The site we are looking at poses a mixed chemical problem. Its helices present greasy methionine, phenylalanine and isoleucine side chains right beside acidic groups and an arginine, so a binder has to cover a nonpolar patch while accommodating charges of both signs. It belongs to a Nitrosopumilus output domain-containing protein from Nitrososphaerota.

Here is the target: MASFSVHPEDNIDKAFLAFCIEIVLLRMGMPQYEKVVSKLEKDYKTHIPECDKNPEALKRVLQEIFGDAYGDILNEIKEEIGDVGSKKYYTDFIFAMTK

And here is the starting nanobody: QVQLQESGGGLVQAGGSLRLSCAASGGTSGLKNMAWFRQAPGKAREFAAGINLRDDSTDYEDSVKGRFTISRDNAKNTMYLQMNSLKPEDTAVYYCAASRIYLSNFRTSPSTIYYWGKGTQVTVSS

Predicted complex (target, then binder):
Amino acid sequence: MASFSVHPEDNIDKAFLAFCIEIVLLRMGMPQYEKVVSKLEKDYKTHIPECDKNPEALKRVLQEIFGDAYGDILNEIKEEIGDVGSKKYYTDFIFAMTK
Amino acid sequence: QVQLQESGGGLVQAGGSLRLSCAASGGTSGLKNMAWFRQAPGKAREFAAGINLRDDSTDYEDSVKGRFTISRDNAKNTMYLQMNSLKPEDTAVYYCAASRIYLSNFRTSPSTIYYWGKGTQVTVSS
Repeated sequence: MASFSVHPEDNIDKAFLAFCIEIVLLRMGMPQYEKVVSKLEKDYKTHIPECDKNPEALKRVLQEIFGDAYGDILNEIKEEIGDVGSKKYYTDFIFAMTK
Repeated sequence: QVQLQESGGGLVQAGGSLRLSCAASGGTSGLKNMAWFRQAPGKAREFAAGINLRDDSTDYEDSVKGRFTISRDNAKNTMYLQMNSLKPEDTAVYYCAASRIYLSNFRTSPSTIYYWGKGTQVTVSS
């Protein structure tokens, strides 16, 4: 219960974004997922559900662990988000992860 | 948990051919790329050939292009590497690799992105 949303759809979007990120990482493998979660906590004191507020931490951790595959992972997250990804909430997140 | 089993390695004379197979099992749904890597004695593991399982597009290391052909059988979850015009420098342990994300560059992707087989030895005698 780390944050509130002002609007019901904001809570849904936040939960869905976190789900998309976690499912992509879990598909790569439990060891890969655990490395990401551990490094986010250790180095940035954050967790995947909070990545909309701090996308830079997630970007840095993914780059550190996966190197030149970072762009491919981001593309997988983008595909998992799917059609709702045209919503500003998601395009803002993807823009922050790309720059 | 994905398991990859290579077969088809062996000893062959220079100029000869071998066909390697990689059977994938144990949760093969969602595999998006498969590839062959090889490791010669005393050298780092290097990319040889890769295939995207969505559209069957392929990529090859320059040293094998035109001689090696990667392919797959969708019905059997099996990938193949047809190796023709083999040279002594092709001698290596060949590893099957698979990923659950699409990769734009097999060569520079780190080993942590792949599931790995145990390898099969290919020895090309002069």

Numbering runs sequentially along each chain, with no antibody scheme. All the structures and binding outcomes we will see are computational estimates, and none has been measured.

At the start, the nanobody relies mostly on its CDR3 loop. Its Ile101, Pro110, Ile113 and Tyr115 cover a target patch formed by Met28, Phe66, Ala69 and Ile73, while Lys32 in CDR1 pairs with the target's Glu76. Each step mutates the best nanobody so far, which we call the reference, and is compared with it.

We begin with Ser104Lys in CDR3, which is predicted to be neutral. Serine hydrogen-bonds to the target's Asp72 through both backbone and side chain. Lysine keeps only the backbone bond and forms no salt bridge, although the binder's Thr108 gains a hydrogen bond to the target's Asp68. The reference stays.

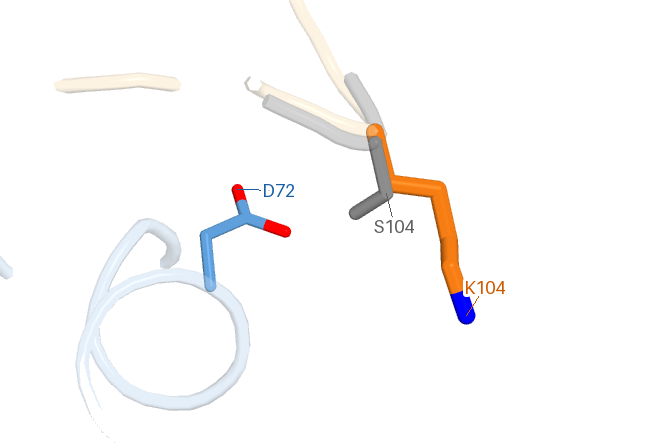
Ser104Lys beside the target's Asp72, with the old side chain in gray, the new one in orange and target residues in blue, as in all the close-ups. Here and below, any dashes link polar atoms that lie close in one sampled model; the discussion ignores those that don't recur across predictions.

Next, Thr108Asp and Thr112Val, both in CDR3, together come out behind in the prediction. Thr108 rests against the target's Asp68, and the backbone of Thr112 bonds to the target's Gln32. The variant has no reliable pose. Placing one aspartate beside another could be repulsive, but we cannot separate the two mutations.

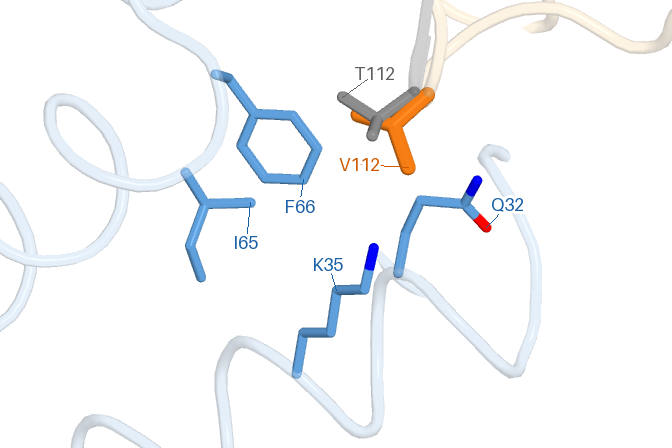
Thr112Val, with the variant laid onto the earlier pose, near the target's Gln32, Lys35, Ile65 and Phe66.

The CDR3 pair Leu103Ala and Ile113Leu is predicted to be deleterious. In the reference, Leu103 leans on the target's Asp72, and Ile113 covers the target's Phe66, Ala69 and Ile73. With one side chain trimmed and the other branched differently, the complex cannot be modelled with confidence, and either change could be responsible.

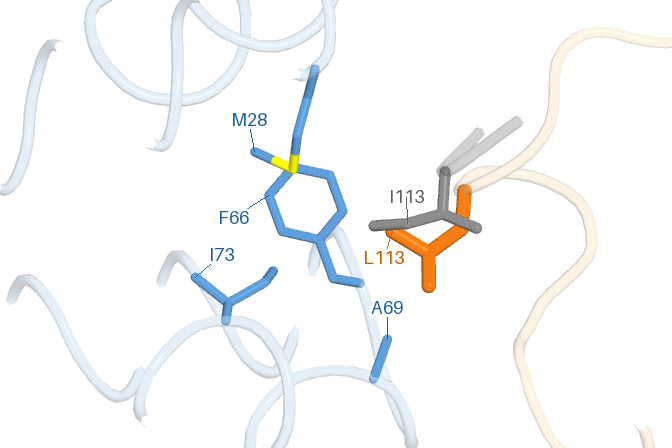
Ile113Leu among the target's Met28, Phe66, Ala69 and Ile73.

Leu103Asn on its own also falls behind in the prediction. An amide might seem a natural neighbour for the target's Asp72, yet no dependable pose emerges. Leucine's nonpolar character may matter here.

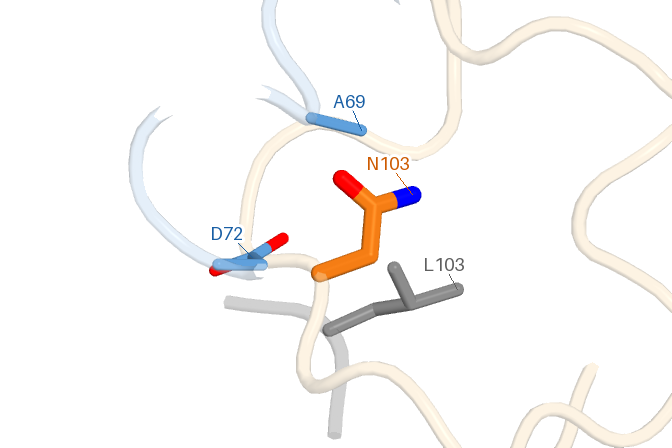
Leu103Asn near the target's Ala69 and Asp72.

Ile113Val is predicted to be beneficial and becomes the reference. Valine, shorter by one carbon, leaves the target's Phe66, Ala69 and Ile73 and sits against its Met28. The binder's Ile101 and Leu103 also lose some packing, so the contacts do not readily explain the gain. Perhaps the smaller branched side chain lets the loop settle more comfortably.

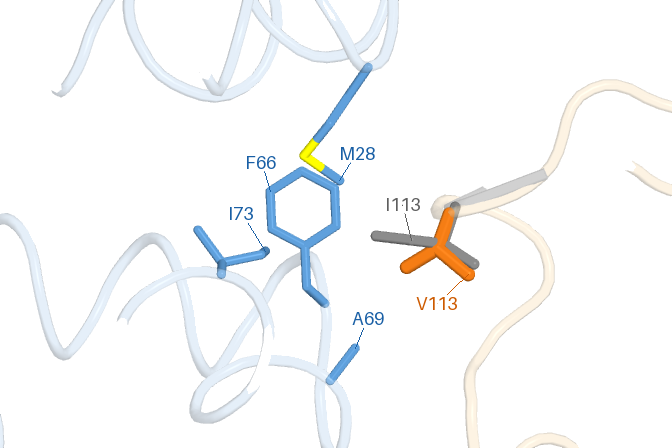
Ile113Val with the target's Met28, Phe66, Ala69 and Ile73.

With Leu103Glu, the design comes out far behind in the prediction. Leucine now only grazes the target's Ala69 and Asp72, yet replacing it leaves no trustworthy pose. Repulsion from Asp72 may contribute, but uncharged asparagine also fared poorly, so charge is unlikely to be the whole story.

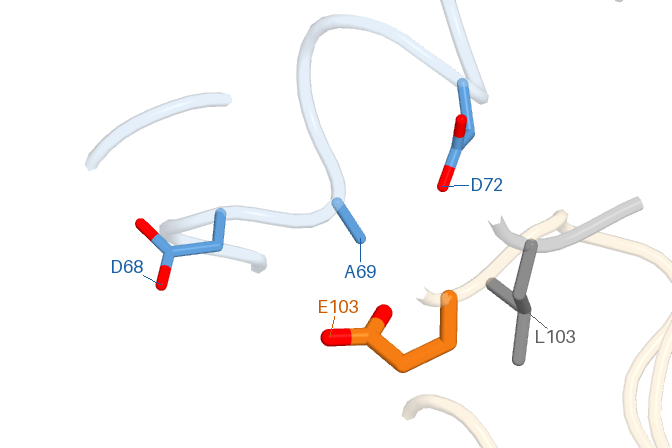
Leu103Glu near the target's Asp68, Ala69 and Asp72.

Arg100Ile, in CDR3, is neutral in the prediction. Arginine lies against the target's Arg27, and isoleucine keeps that contact while reaching the target's Met28. The binder's Lys32 is no longer close to the like charge of Arg27, but its Tyr102 loses a backbone bond to the target's Glu76. These changes may cancel, and we keep the reference.

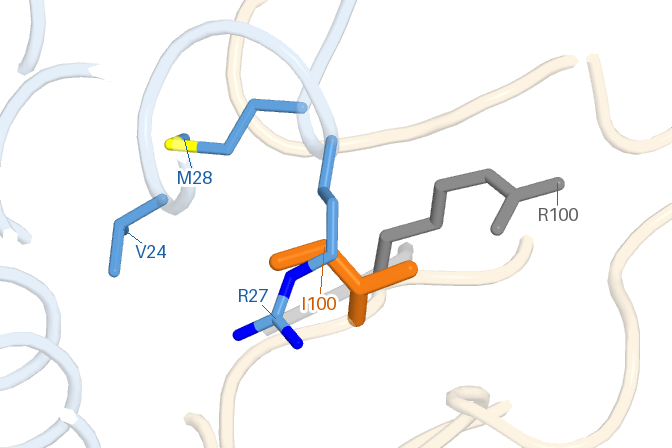
Arg100Ile beside the target's Val24, Arg27 and Met28.

Now take Tyr102Gln with Thr112Ala, a CDR3 pair that comes out ahead in the prediction. Glutamine preserves the backbone bond to the target's Glu76. Alanine keeps the backbone bond to the target's Gln32 and the packing against its Phe66, giving up threonine's bond to the backbone of the target's Ile65. The retained hydrogen bonds need no particular side chain, which may explain the tolerance but not the gain. Neither mutation can claim the credit alone, and both enter the reference.

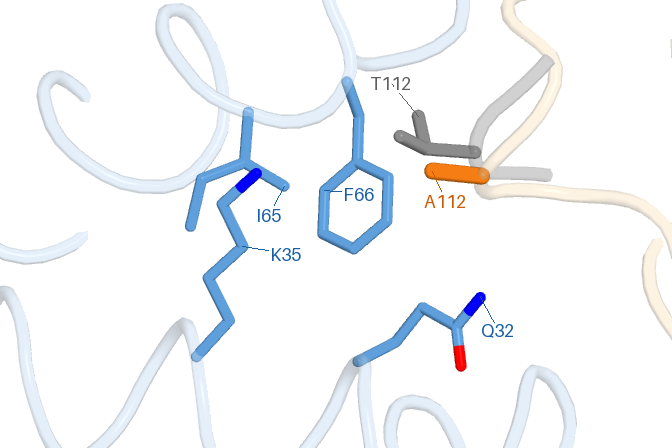
Thr112Ala near the target's Gln32, Lys35, Ile65 and Phe66.

Pro110Gly is predicted to be strongly deleterious. The proline ring in CDR3 rests on the target's Phe66, and with glycine the pose becomes uncertain. Glycine offers no side chain to the aromatic ring and frees a backbone that proline restrains, so both packing and loop shape may suffer.

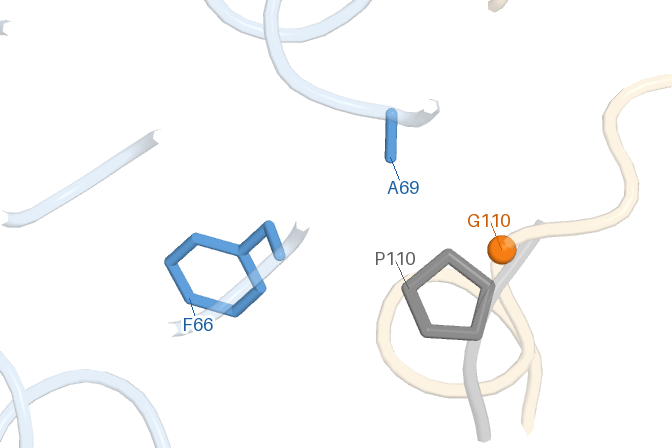
Pro110Gly beside the target's Phe66 and Ala69.

Gln102Tyr together with Tyr115Gln leaves the prediction about level. Position 102 keeps its backbone bond to the target's Glu76. Tyr115 bonds to the backbone of the target's Arg27 and covers its Met28, whereas glutamine finds no lasting partner. The pose shifts, and the binder's Ser111 and Val113 take over contacts with the target's Gln32 and Phe66 from Pro110 and Ala112. That rearrangement may compensate, but the reference is unchanged.

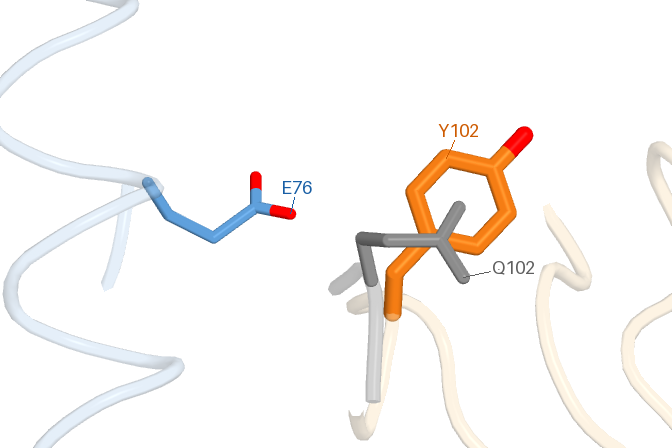
Gln102Tyr next to the target's Glu76.

In CDR1, Lys32Ile puts the design far behind in the prediction. Lysine forms a salt bridge with the target's Glu76, despite lying near its positive Arg27, while isoleucine makes no stable contact. The binder's Leu103 and Val113 gain some packing, but its Tyr115 loses the bond to Arg27. The salt bridge appears to be worth more than the nearby repulsion costs.

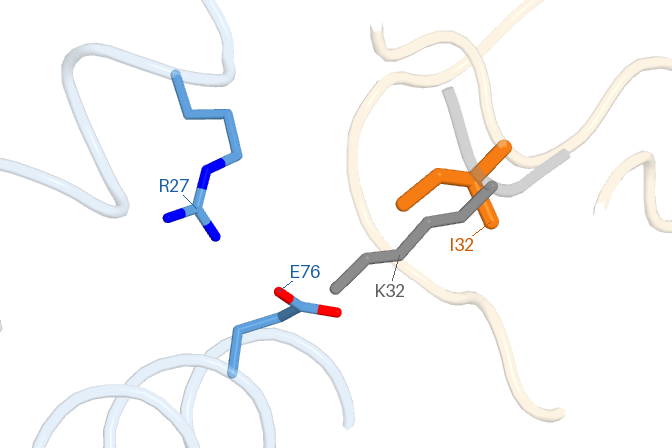
Lys32Ile with the target's Arg27 and Glu76.

Leu103Asn, tried on the present reference, is predicted to be strongly deleterious. Leucine hardly reaches the target's Asp72, yet asparagine again gives no reliable pose. So slight a contact cannot account for this, and leucine may instead be supporting the conformation of CDR3.

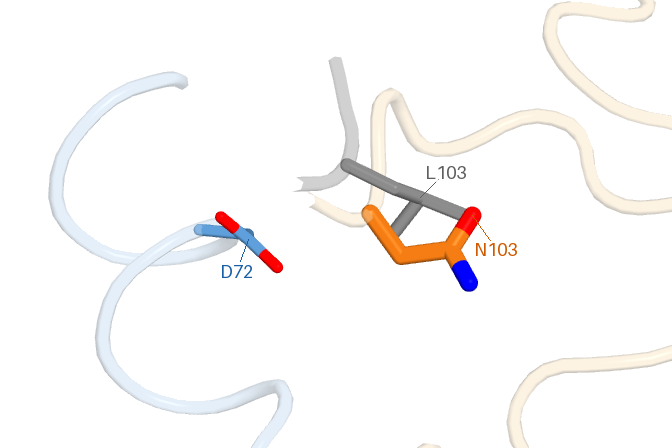
Leu103Asn beside the target's Asp72.

The combination of Ile101Arg and Tyr115Arg lands far behind in the prediction. Ile101 packs against the target's Met28 and Glu76, and Tyr115 also covers Met28 while bonding to the backbone of the target's Arg27. The variant cannot be placed with confidence. Two long, charged side chains probably make poor cover for a methionine, though their separate effects are unknown.

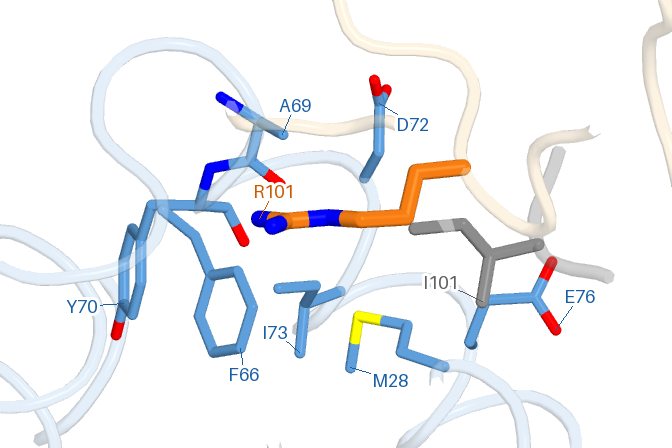
Ile101Arg, with the variant laid onto the earlier pose, among the target's Met28, Phe66, Ala69, Tyr70, Asp72, Ile73 and Glu76.

For Arg100Gln, the predicted effect is strongly deleterious. Glutamine lies against the target's Arg27 just as arginine does, but further along the loop, Pro110 and Ala112 lose their hold on the target's Phe66 and Gln32. A new contact between the binder's Tyr114 and the target's Pro31 apparently cannot compensate. Simply removing the positive charge is not enough.

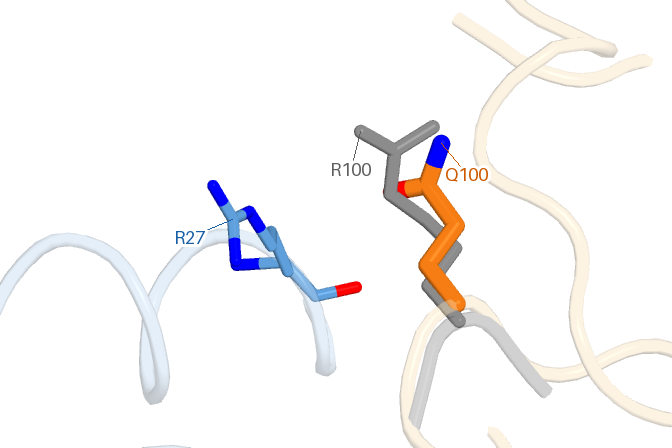
Arg100Gln against the target's Arg27.

Leu103Tyr comes out far behind in the prediction as well. Leucine's slight contact with the target's Asp72 gives way to a complex with no dependable pose. An aromatic ring serves no better than an amide or an acid, which suggests a need for leucine's particular size and nonpolar shape.

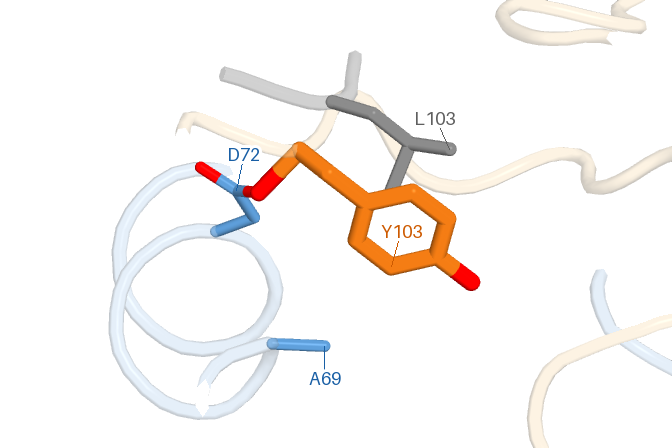
Leu103Tyr near the target's Ala69 and Asp72.

Arg100Ser is predicted to be strongly beneficial, and it becomes the reference. Serine keeps the packing against the target's Arg27 and adds hydrogen bonds to the backbone of both Arg27 and Met28, at the end of a target helix. The binder's Gln1 and Tyr115 now reach the target's Gly29, its Ile101 regains the target's Asp72, and its Lys32 is clear of Arg27. A short hydroxyl-bearing side chain seems to permit a close, hydrogen-bonded fit that arginine, isoleucine and glutamine do not achieve here.

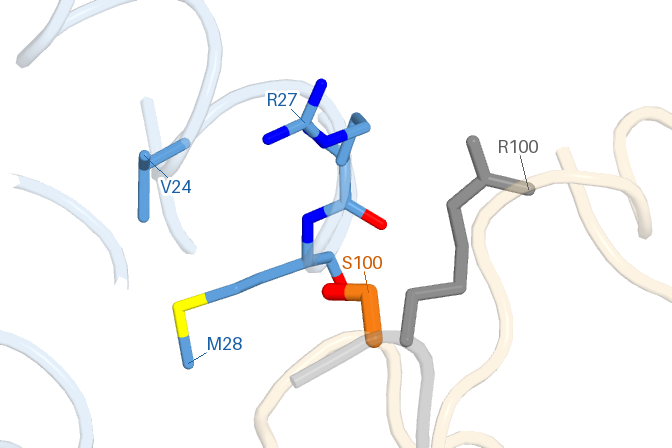
Arg100Ser beside the target's Val24, Arg27 and Met28.

Ile101Leu with Asn105Lys, both in CDR3, falls far behind in the prediction. Leucine holds on to the target's Met28, Ile73 and Glu76 but loses its Asp72. Asn105 only brushes Asp72, whereas lysine makes a salt bridge with the target's Asp68. Meanwhile, the binder's Gln102 loses its backbone bond to Glu76, and its Gln1 leaves the target's Gly29. We cannot assign the blame, but a new salt bridge clearly does not guarantee a better prediction.

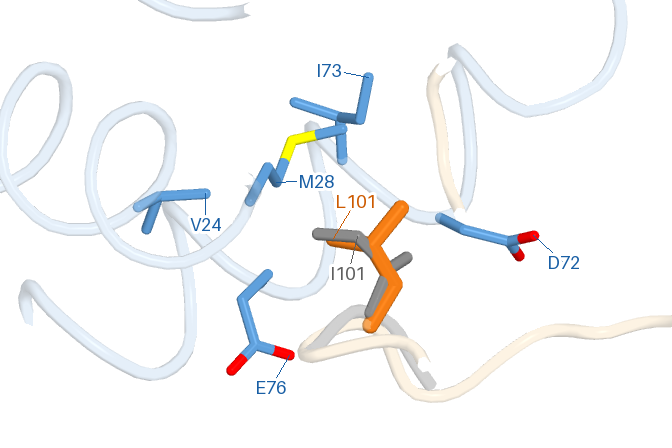
Ile101Leu among the target's Val24, Met28, Asp72, Ile73 and Glu76.

Lys32Phe paired with Tyr115Arg is predicted to be strongly deleterious. Lysine's salt bridge to the target's Glu76 disappears, as do tyrosine's backbone bonds and packing along the target's Arg27, Met28 and Gly29. Neither replacement finds a steady partner. The pose moves, and the binder's Ser100 loses its bond to Met28, with new contacts from Leu103 and Val113 apparently too little in return. The result echoes Lys32Ile, although either mutation could contribute.

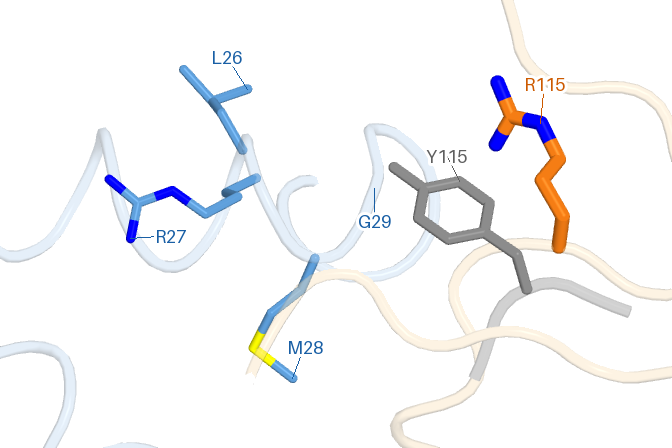
Tyr115Arg near the target's Leu26, Arg27, Met28 and Gly29.

The best design overall carries Arg100Ser, Tyr102Gln, Thr112Ala and Ile113Val. It comes out far ahead of the starting nanobody in the prediction, with a confidently modelled interface.

Here is its sequence: QVQLQESGGGLVQAGGSLRLSCAASGGTSGLKNMAWFRQAPGKAREFAAGINLRDDSTDYEDSVKGRFTISRDNAKNTMYLQMNSLKPEDTAVYYCAASSIQLSNFRTSPSAVYYWGKGTQVTVSS

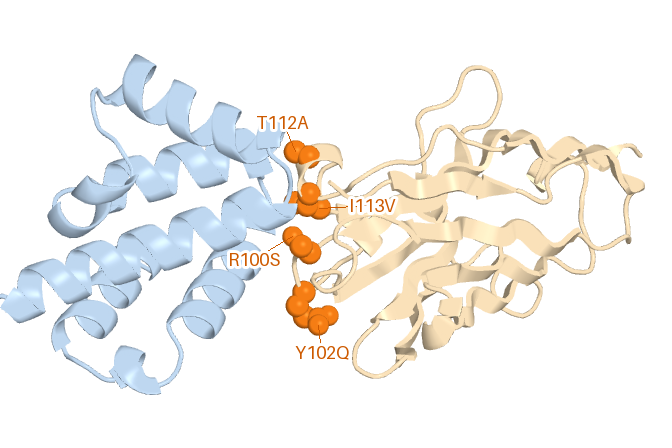
The whole final complex, with the target in pale blue, the binder in pale orange and the side chains that differ from the start as orange spheres.

So what does this target want? The predictions favor a small hydrogen-bonding side chain at binder position 100, where serine meets the backbone of the target's Arg27 and Met28. They favor nonpolar cover for Met28, supplied by Ile101, the compact Val113 and Tyr115, although the tyrosine could be replaced without net loss in one paired change. The target's Phe66 is covered by the binder's Pro110 and Ala112. Around these, the binder's Lys32 supplies a positive charge for the target's Glu76, while the backbones of binder residues 102, 104 and 112 bond to the target's Glu76, Asp72 and Gln32, with some freedom of side chain.

The predictions argue against a nonpolar residue at binder position 32, glutamine at 100, glycine at 110, and arginines at 101 and 115 together. They also favor leaving the binder's Leu103 alone: it has little contact with the target, yet every variant that replaces it comes out behind.